Editing a nanobody against an archaeal NADH:ubiquinone oxidoreductase subunit

The target is the NADH:ubiquinone oxidoreductase 30kDa subunit domain-containing protein of a Candidatus Bathyarchaeota archaeon, possibly just one domain: MKPMAGKTSLEEAVEKLKAGIGAENVLEVKYQPPRNVFVLVKTEKLKDAVSYIMKNLNYQYVITITGVDLIKQNQMEVIYHLTDYSNTISLRVRIPRDNPKVPTITDIIPGATLYEREVHDMFGIVFEGHPNLVKLLLPDGWPEDLHPLRKDVTVQQIRERLEEERKKGVRGI

The starting nanobody is: QVQLQESGGGLVQPGGSLRLSCAASGSVSRIVLTGWYRQPPGKQREWVATIFGFGGKQYADSVKGRFAISRDNAKNTVYLQMNDLKPEDTAVYYCNALIIRGDSWGQGTQVTVSS

The site combines target loops, including Pro139, Trp142 and Pro148, with a helix bearing Val155, Ile158, Arg159, Leu162 and Arg166. Numbering is sequential along each chain, without an antibody scheme. The binder ends at 115, so higher numbers always belong to the target. Every structure and binding outcome here is computed, and none is measured.

Round 1. Problem: A colleague expects Gln58Asn with Ile100Asn to weaken binding. Do the predictions agree? Solution: Yes, predicted binding is poorer. In CDR2, Gln58 only brushes the target, while in CDR3, Ile100 rests against Pro139, Trp142 and Leu162 and hydrogen-bonds through its backbone to Arg166. The variant has no reliable placement. Polar asparagine may suit that hydrophobic patch badly, though the edits cannot be separated. The starting design remains the running best.

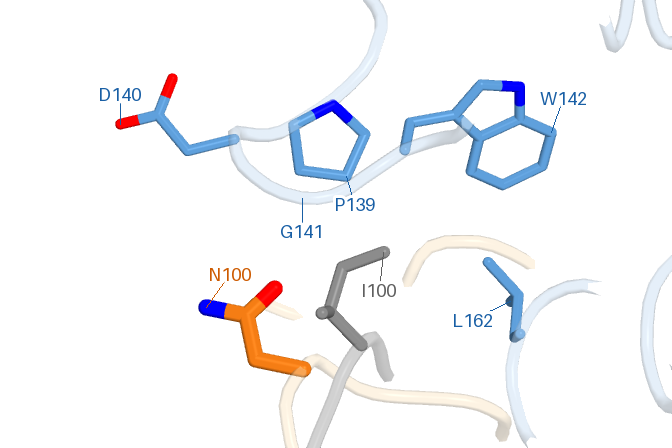
Ile100Asn overlaid on the earlier pose near Pro139, Trp142 and Leu162, with the old side chain gray, the new one orange and target residues blue. Dashes in these pictures mark polar contacts in a single prediction; the discussion ignores those that don't recur across predictions.

Round 2. Problem: Is the interaction likely to be reinforced by Gln58Lys? Solution: Yes, predicted binding improves greatly. Where glutamine hardly reaches the target, lysine hydrogen-bonds to the backbone of Pro148, Arg150 and Val153 and lies against Val155. Its flexible chain probably delivers a positive tip to backbone carbonyl oxygens, outweighing some packing lost by binder Leu98 and Ile100. Lys58 is carried forward.

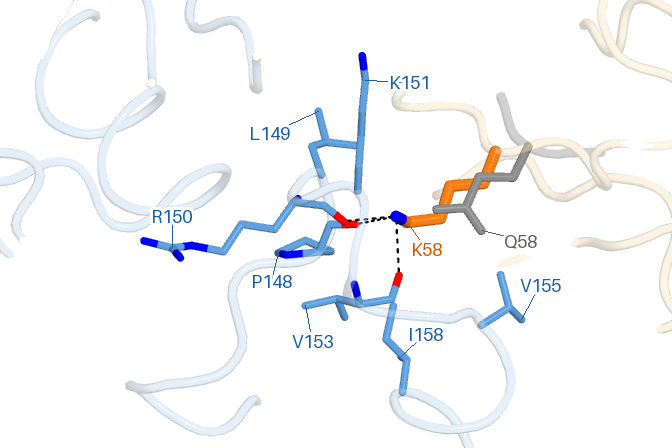
Gln58Lys beside target Pro148, Arg150, Val153 and Val155.

Round 3. Problem: How is binding affected by Phe54Leu with Gly102Ser? Solution: Very negatively, the prediction says. Phe54 in CDR2 sits against Met122, Leu138, Pro148 and Leu149, whereas Gly102 in CDR3 only grazes Arg166. The variant finds no dependable pose. Leucine may underfill the ring's hydrophobic site, but serine could contribute too. Both edits are dropped.

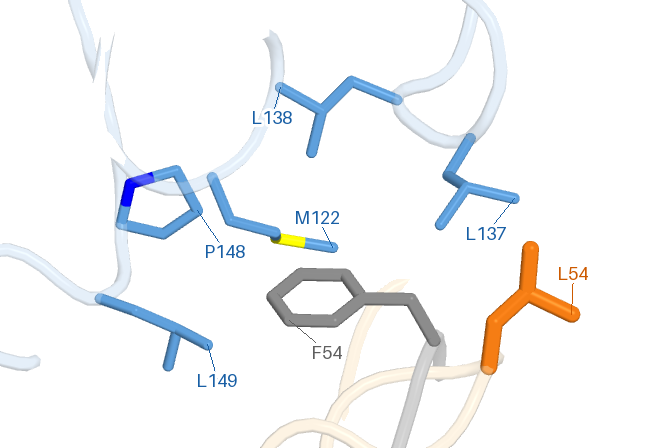
Phe54Leu among target Met122, Leu138, Pro148 and Leu149.

Round 4. Problem: Could you say whether Ile100Met with Asp103Glu is likely to hurt the interaction? Solution: No, the pair is predicted to help. Ile100, by now making just its backbone hydrogen bond to Arg166, gives way to a methionine that instead nestles against Gly141 and Leu162. Glu103 in CDR3 preserves aspartate's salt bridge to Arg159, and binder Phe54 gains Leu137. Longer side chains may reach the helix more comfortably. Both edits join the running best, with the credit undivided.

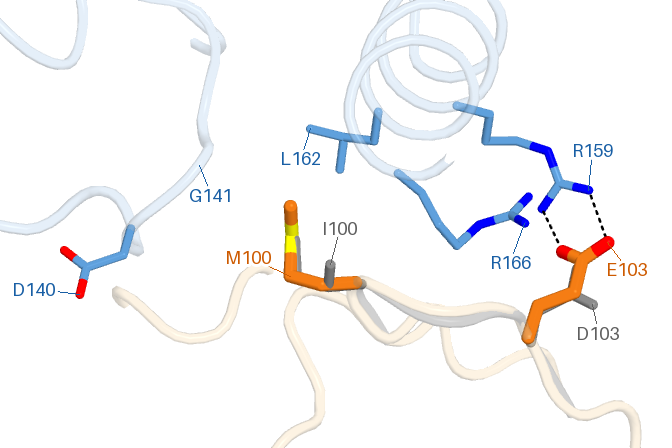
Ile100Met and Asp103Glu near target Gly141, Arg159, Leu162 and Arg166.

Round 5. Problem: Will Phe52Gly with Gly102Leu let the binder engage more strongly? Solution: No, expected binding is far weaker. Phe52 in CDR2 spans Pro148 and Ile158, while Gly102 is marginal. With both changed, the binder cannot be placed with confidence. Removing the ring plausibly leaves a hydrophobic gap, although leucine's share is unknown. Neither edit stays.

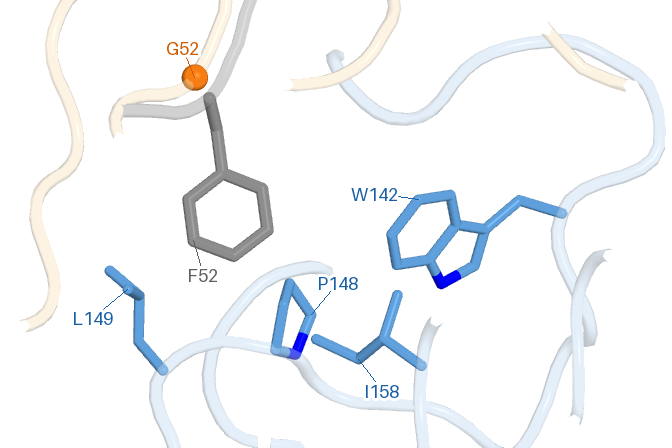
Phe52Gly overlaid on the earlier pose near target Pro148 and Ile158.

Round 6. Problem: A colleague expects Glu103Trp to weaken binding. Do the predictions agree? Solution: Yes, modelled binding falls. Tryptophan lies against Arg159 but cannot form glutamate's salt bridge, and binder Asn96 and Leu98 also lose their contacts with that arginine. A complementary charge seems more useful here than bulk. Glu103 stays.

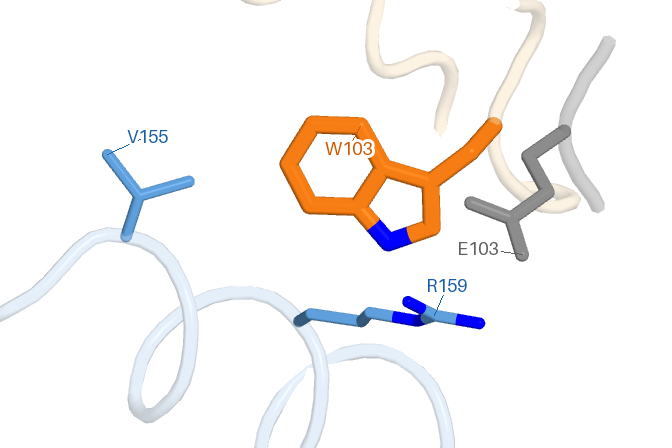
Glu103Trp near target Val155 and Arg159.

Round 7. Problem: Is the interaction likely to be reinforced by Phe52Arg with Phe54Leu? Solution: No, it is predicted to be badly undermined. The rings together cover Met122, Leu137, Leu138, Pro148, Leu149 and Ile158, and without them no convincing pose emerges. A charge and a smaller side chain probably match this nonpolar surface poorly. The running best is unchanged.

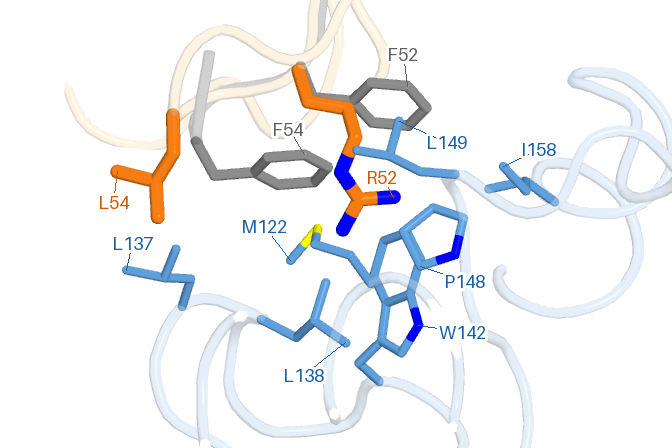
Phe52Arg and Phe54Leu overlaid on the earlier pose near target Met122, Pro148, Leu149 and Ile158.

Round 8. Problem: How is binding affected by Lys58Met? Solution: Predicted binding drops sharply. Methionine touches Val155 but loses lysine's hydrogen bonds to the Pro148, Arg150 and Val153 backbone, and extra packing by binder Leu98 and Met100 does not compensate. Since methionine is also long and flexible, the charged, hydrogen-donating tip appears to be what matters. Lys58 stays.

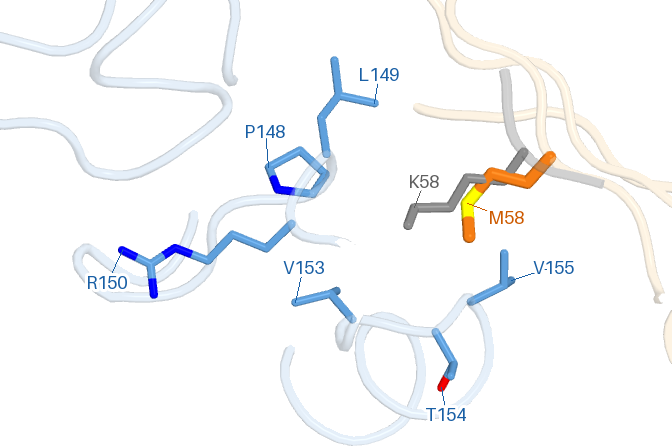
Lys58Met beside target Pro148, Arg150, Val153 and Val155.

Round 9. Problem: Could you say whether Ile99Met with Arg101Glu, both in CDR3, is likely to hurt the interaction? Solution: No, predicted binding improves. Ile99 has no consistent contact at this stage, whereas Met99 hydrogen-bonds through its backbone to Arg166, as Met100 now does too. Arg101 lies against Arg166, but Glu101 scarcely meets it. Binder Leu98 gains Leu162 and Met100 gains Trp142, though Asn96 loses its bond to Arg159. Removing a positive charge beside Arg166 may let the loop settle, but neither edit is isolated. Both are carried forward.

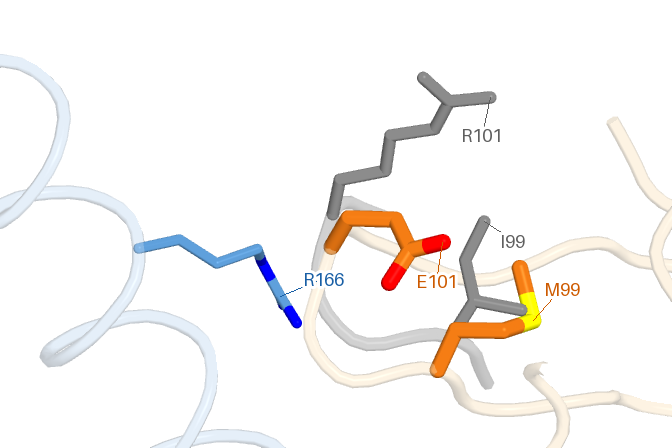
Ile99Met and Arg101Glu near target Arg166.

Round 10. Problem: Will Met100Ile with Glu101Tyr let the binder engage more strongly? Solution: No, less strongly, by prediction. Isoleucine keeps methionine's contacts with Pro139, Gly141, Trp142 and Leu162, and tyrosine leans on Arg166. However, the backbone hydrogen bonds from positions 99 and 100 to Arg166 disappear. That loss may outweigh new bonds from binder Tyr37 and Asn96 to Arg159. Both edits are dropped.

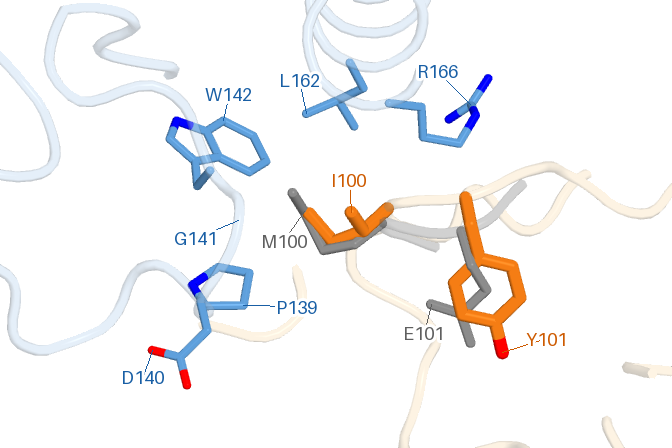
Met100Ile and Glu101Tyr near target Pro139, Trp142, Leu162 and Arg166.

Round 11. Problem: A colleague expects Lys58Arg with Glu103Tyr to weaken binding. Do the predictions agree? Solution: Yes, computed binding is far poorer. The binder adopts a different pose, with Arg58 against Gly172 and Tyr103 hydrogen-bonded to Glu118 and touching Met122, Leu137 and Leu149. Lysine's backbone bonds and the Arg159 salt bridge are both gone, so this says little about arginine alone. The running best stands.

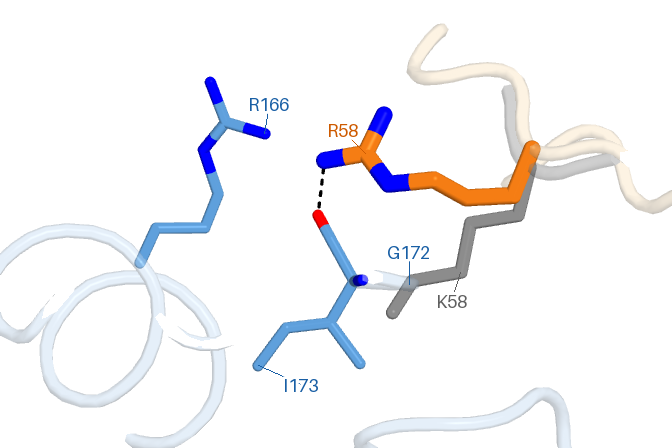
Lys58Arg near target Arg166, Gly172 and Ile173, with the old binder overlaid on the new pose.

Round 12. Problem: Is the interaction likely to be reinforced by Gly102Tyr? Solution: No, predicted binding is about the same. Tyrosine, like glycine, only skims Arg166. This tolerance of bulk suggests that the phenylalanine edits drive the losses in rounds 3 and 5, though serine and leucine at 102 are untested alone. Gly102 is retained.

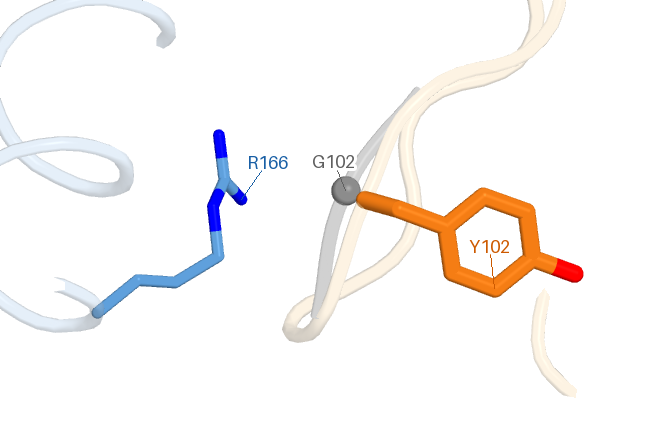
Gly102Tyr near target Arg166.

Round 13. Problem: How is binding affected by Thr50Tyr with Phe54Ile? Solution: The predicted effect is strongly negative. Tyr50 in CDR2 keeps threonine's contact with Val155 and adds a hydrogen bond to the Pro148 backbone, while binder Tyr37 bonds to Arg159. But Ile54 retains only Leu137, losing Met122, Pro148 and Leu149. Binder Phe52 also loses Ile158, and Leu98 loses Arg159. The added bonds apparently cannot repay the missing packing. Neither edit is kept.

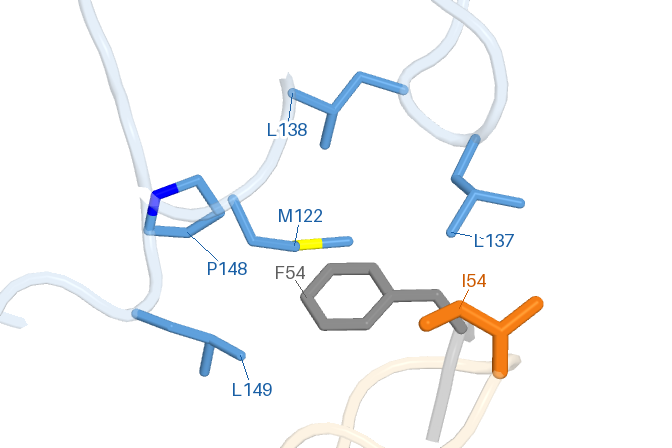
Phe54Ile among target Met122, Leu137, Pro148 and Leu149.

Round 14. Problem: Could you say whether Lys58Tyr with Leu98Phe is likely to hurt the interaction? Solution: Yes, it is predicted to hurt. Tyr58 touches Val155 and bonds to the Pro148 backbone, but misses Arg150 and Val153. Phe98 in CDR3 adds Glu163 to leucine's contacts with Arg159 and Leu162. Binder Asn96 regains Arg159, but Met100 loses Trp142 and Glu103 comes close to the like-charged Glu163. Incomplete hydrogen bonding and repulsion may both contribute. The edits are dropped.

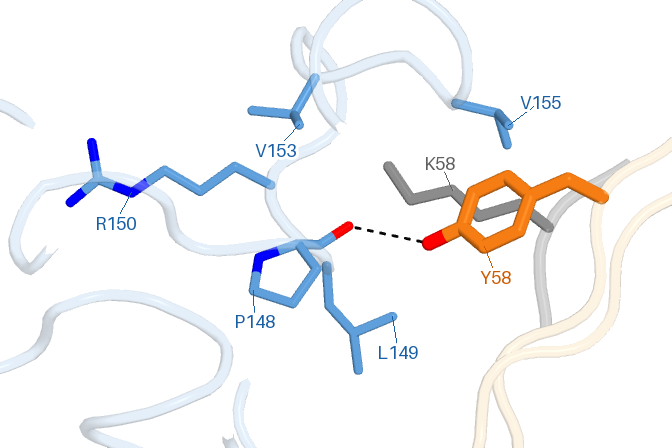
Lys58Tyr beside target Pro148, Arg150, Val153 and Val155.

Round 15. Problem: Will Phe54Leu with Lys58Glu let the binder engage more strongly? Solution: No, predicted binding is much weaker. Leu54 keeps Met122 and Leu137 but loses Pro148 and Leu149. Glu58 hardly meets the backbone that lysine holds, as expected of a carboxylate unable to donate hydrogen bonds. New Arg159 contacts from binder Tyr37 and Glu103 do not compensate. The running best remains.

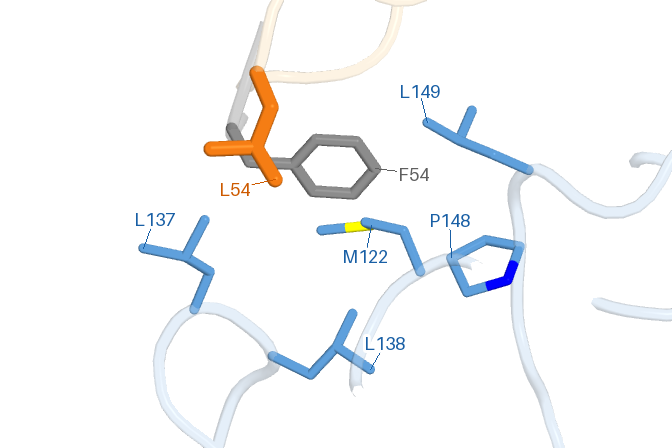
Phe54Leu among target Met122, Leu137, Pro148 and Leu149.

Round 16. Problem: A colleague expects Phe52Tyr to weaken binding. Do the predictions agree? Solution: Yes, modelled binding declines. Both rings rest on Pro148 and Ile158, so the contacts do not explain the difference. The added hydroxyl may be awkward in nonpolar surroundings. Phe52 stays.

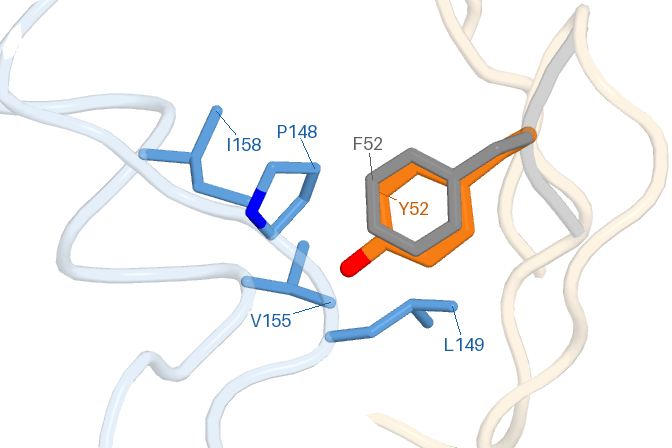
Phe52Tyr near target Pro148 and Ile158.

Round 17. Problem: Is the interaction likely to be reinforced by Val32Tyr with Leu33Val, both in CDR1? Solution: No, it is predicted to be undermined. Tyr32 adds Pro139 to valine's contact with Trp142, while Val33 loses leucine's faint touch on Ile158. These contacts offer no clear explanation, and neither edit is kept.

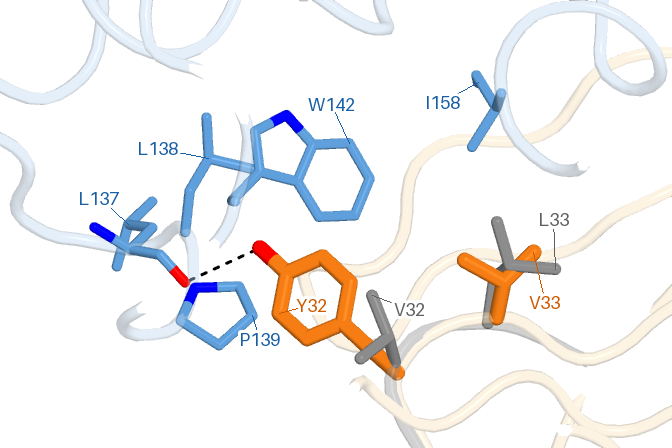
Val32Tyr and Leu33Val near target Pro139, Trp142 and Ile158.

The overall best comes from round 9 and carries Gln58Lys, Ile99Met, Ile100Met, Arg101Glu and Asp103Glu. It has a confidently modelled interface and is predicted to bind far better than the start: QVQLQESGGGLVQPGGSLRLSCAASGSVSRIVLTGWYRQPPGKQREWVATIFGFGGKKYADSVKGRFAISRDNAKNTVYLQMNDLKPEDTAVYYCNALMMEGESWGQGTQVTVSS

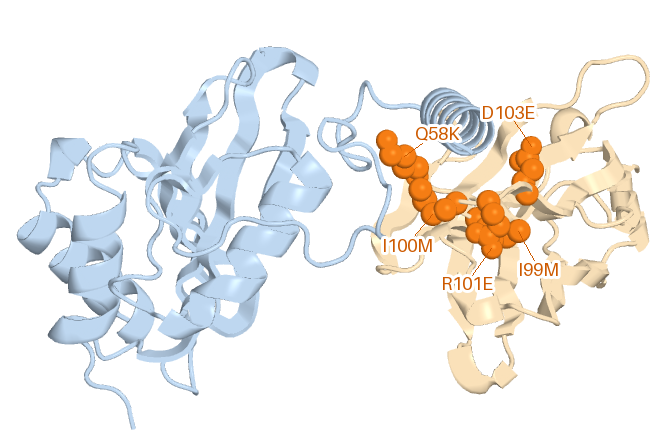
The final complex, with the target pale blue, the binder pale orange and side chains that differ from the start shown as orange spheres.

Against this target, the predictions most clearly favor lysine at binder position 58, bonding to the backbone of Pro148, Arg150 and Val153. They also favor phenylalanine at 52, over Pro148 and Ile158, and at 54, against Met122, Leu137, Pro148 and Leu149, although 54 is never changed alone. Binder Val32 covers Trp142, while Trp47 and Thr50 rest on Val155.

In CDR3, the predictions favor an acid at 103 facing Arg159, hydrophobic side chains at 98 and 100 against Leu162 and its surroundings, and backbone hydrogen bonds from 99 and 100 to Arg166. Met99, Met100 and Glu101 provide the best arrangement seen, while position 102 tolerates tyrosine. The changes to avoid, by these predictions, are removing the lysine's charged tip, shrinking the CDR2 rings, adding polarity at 52 and trading the salt bridge for aromatic bulk.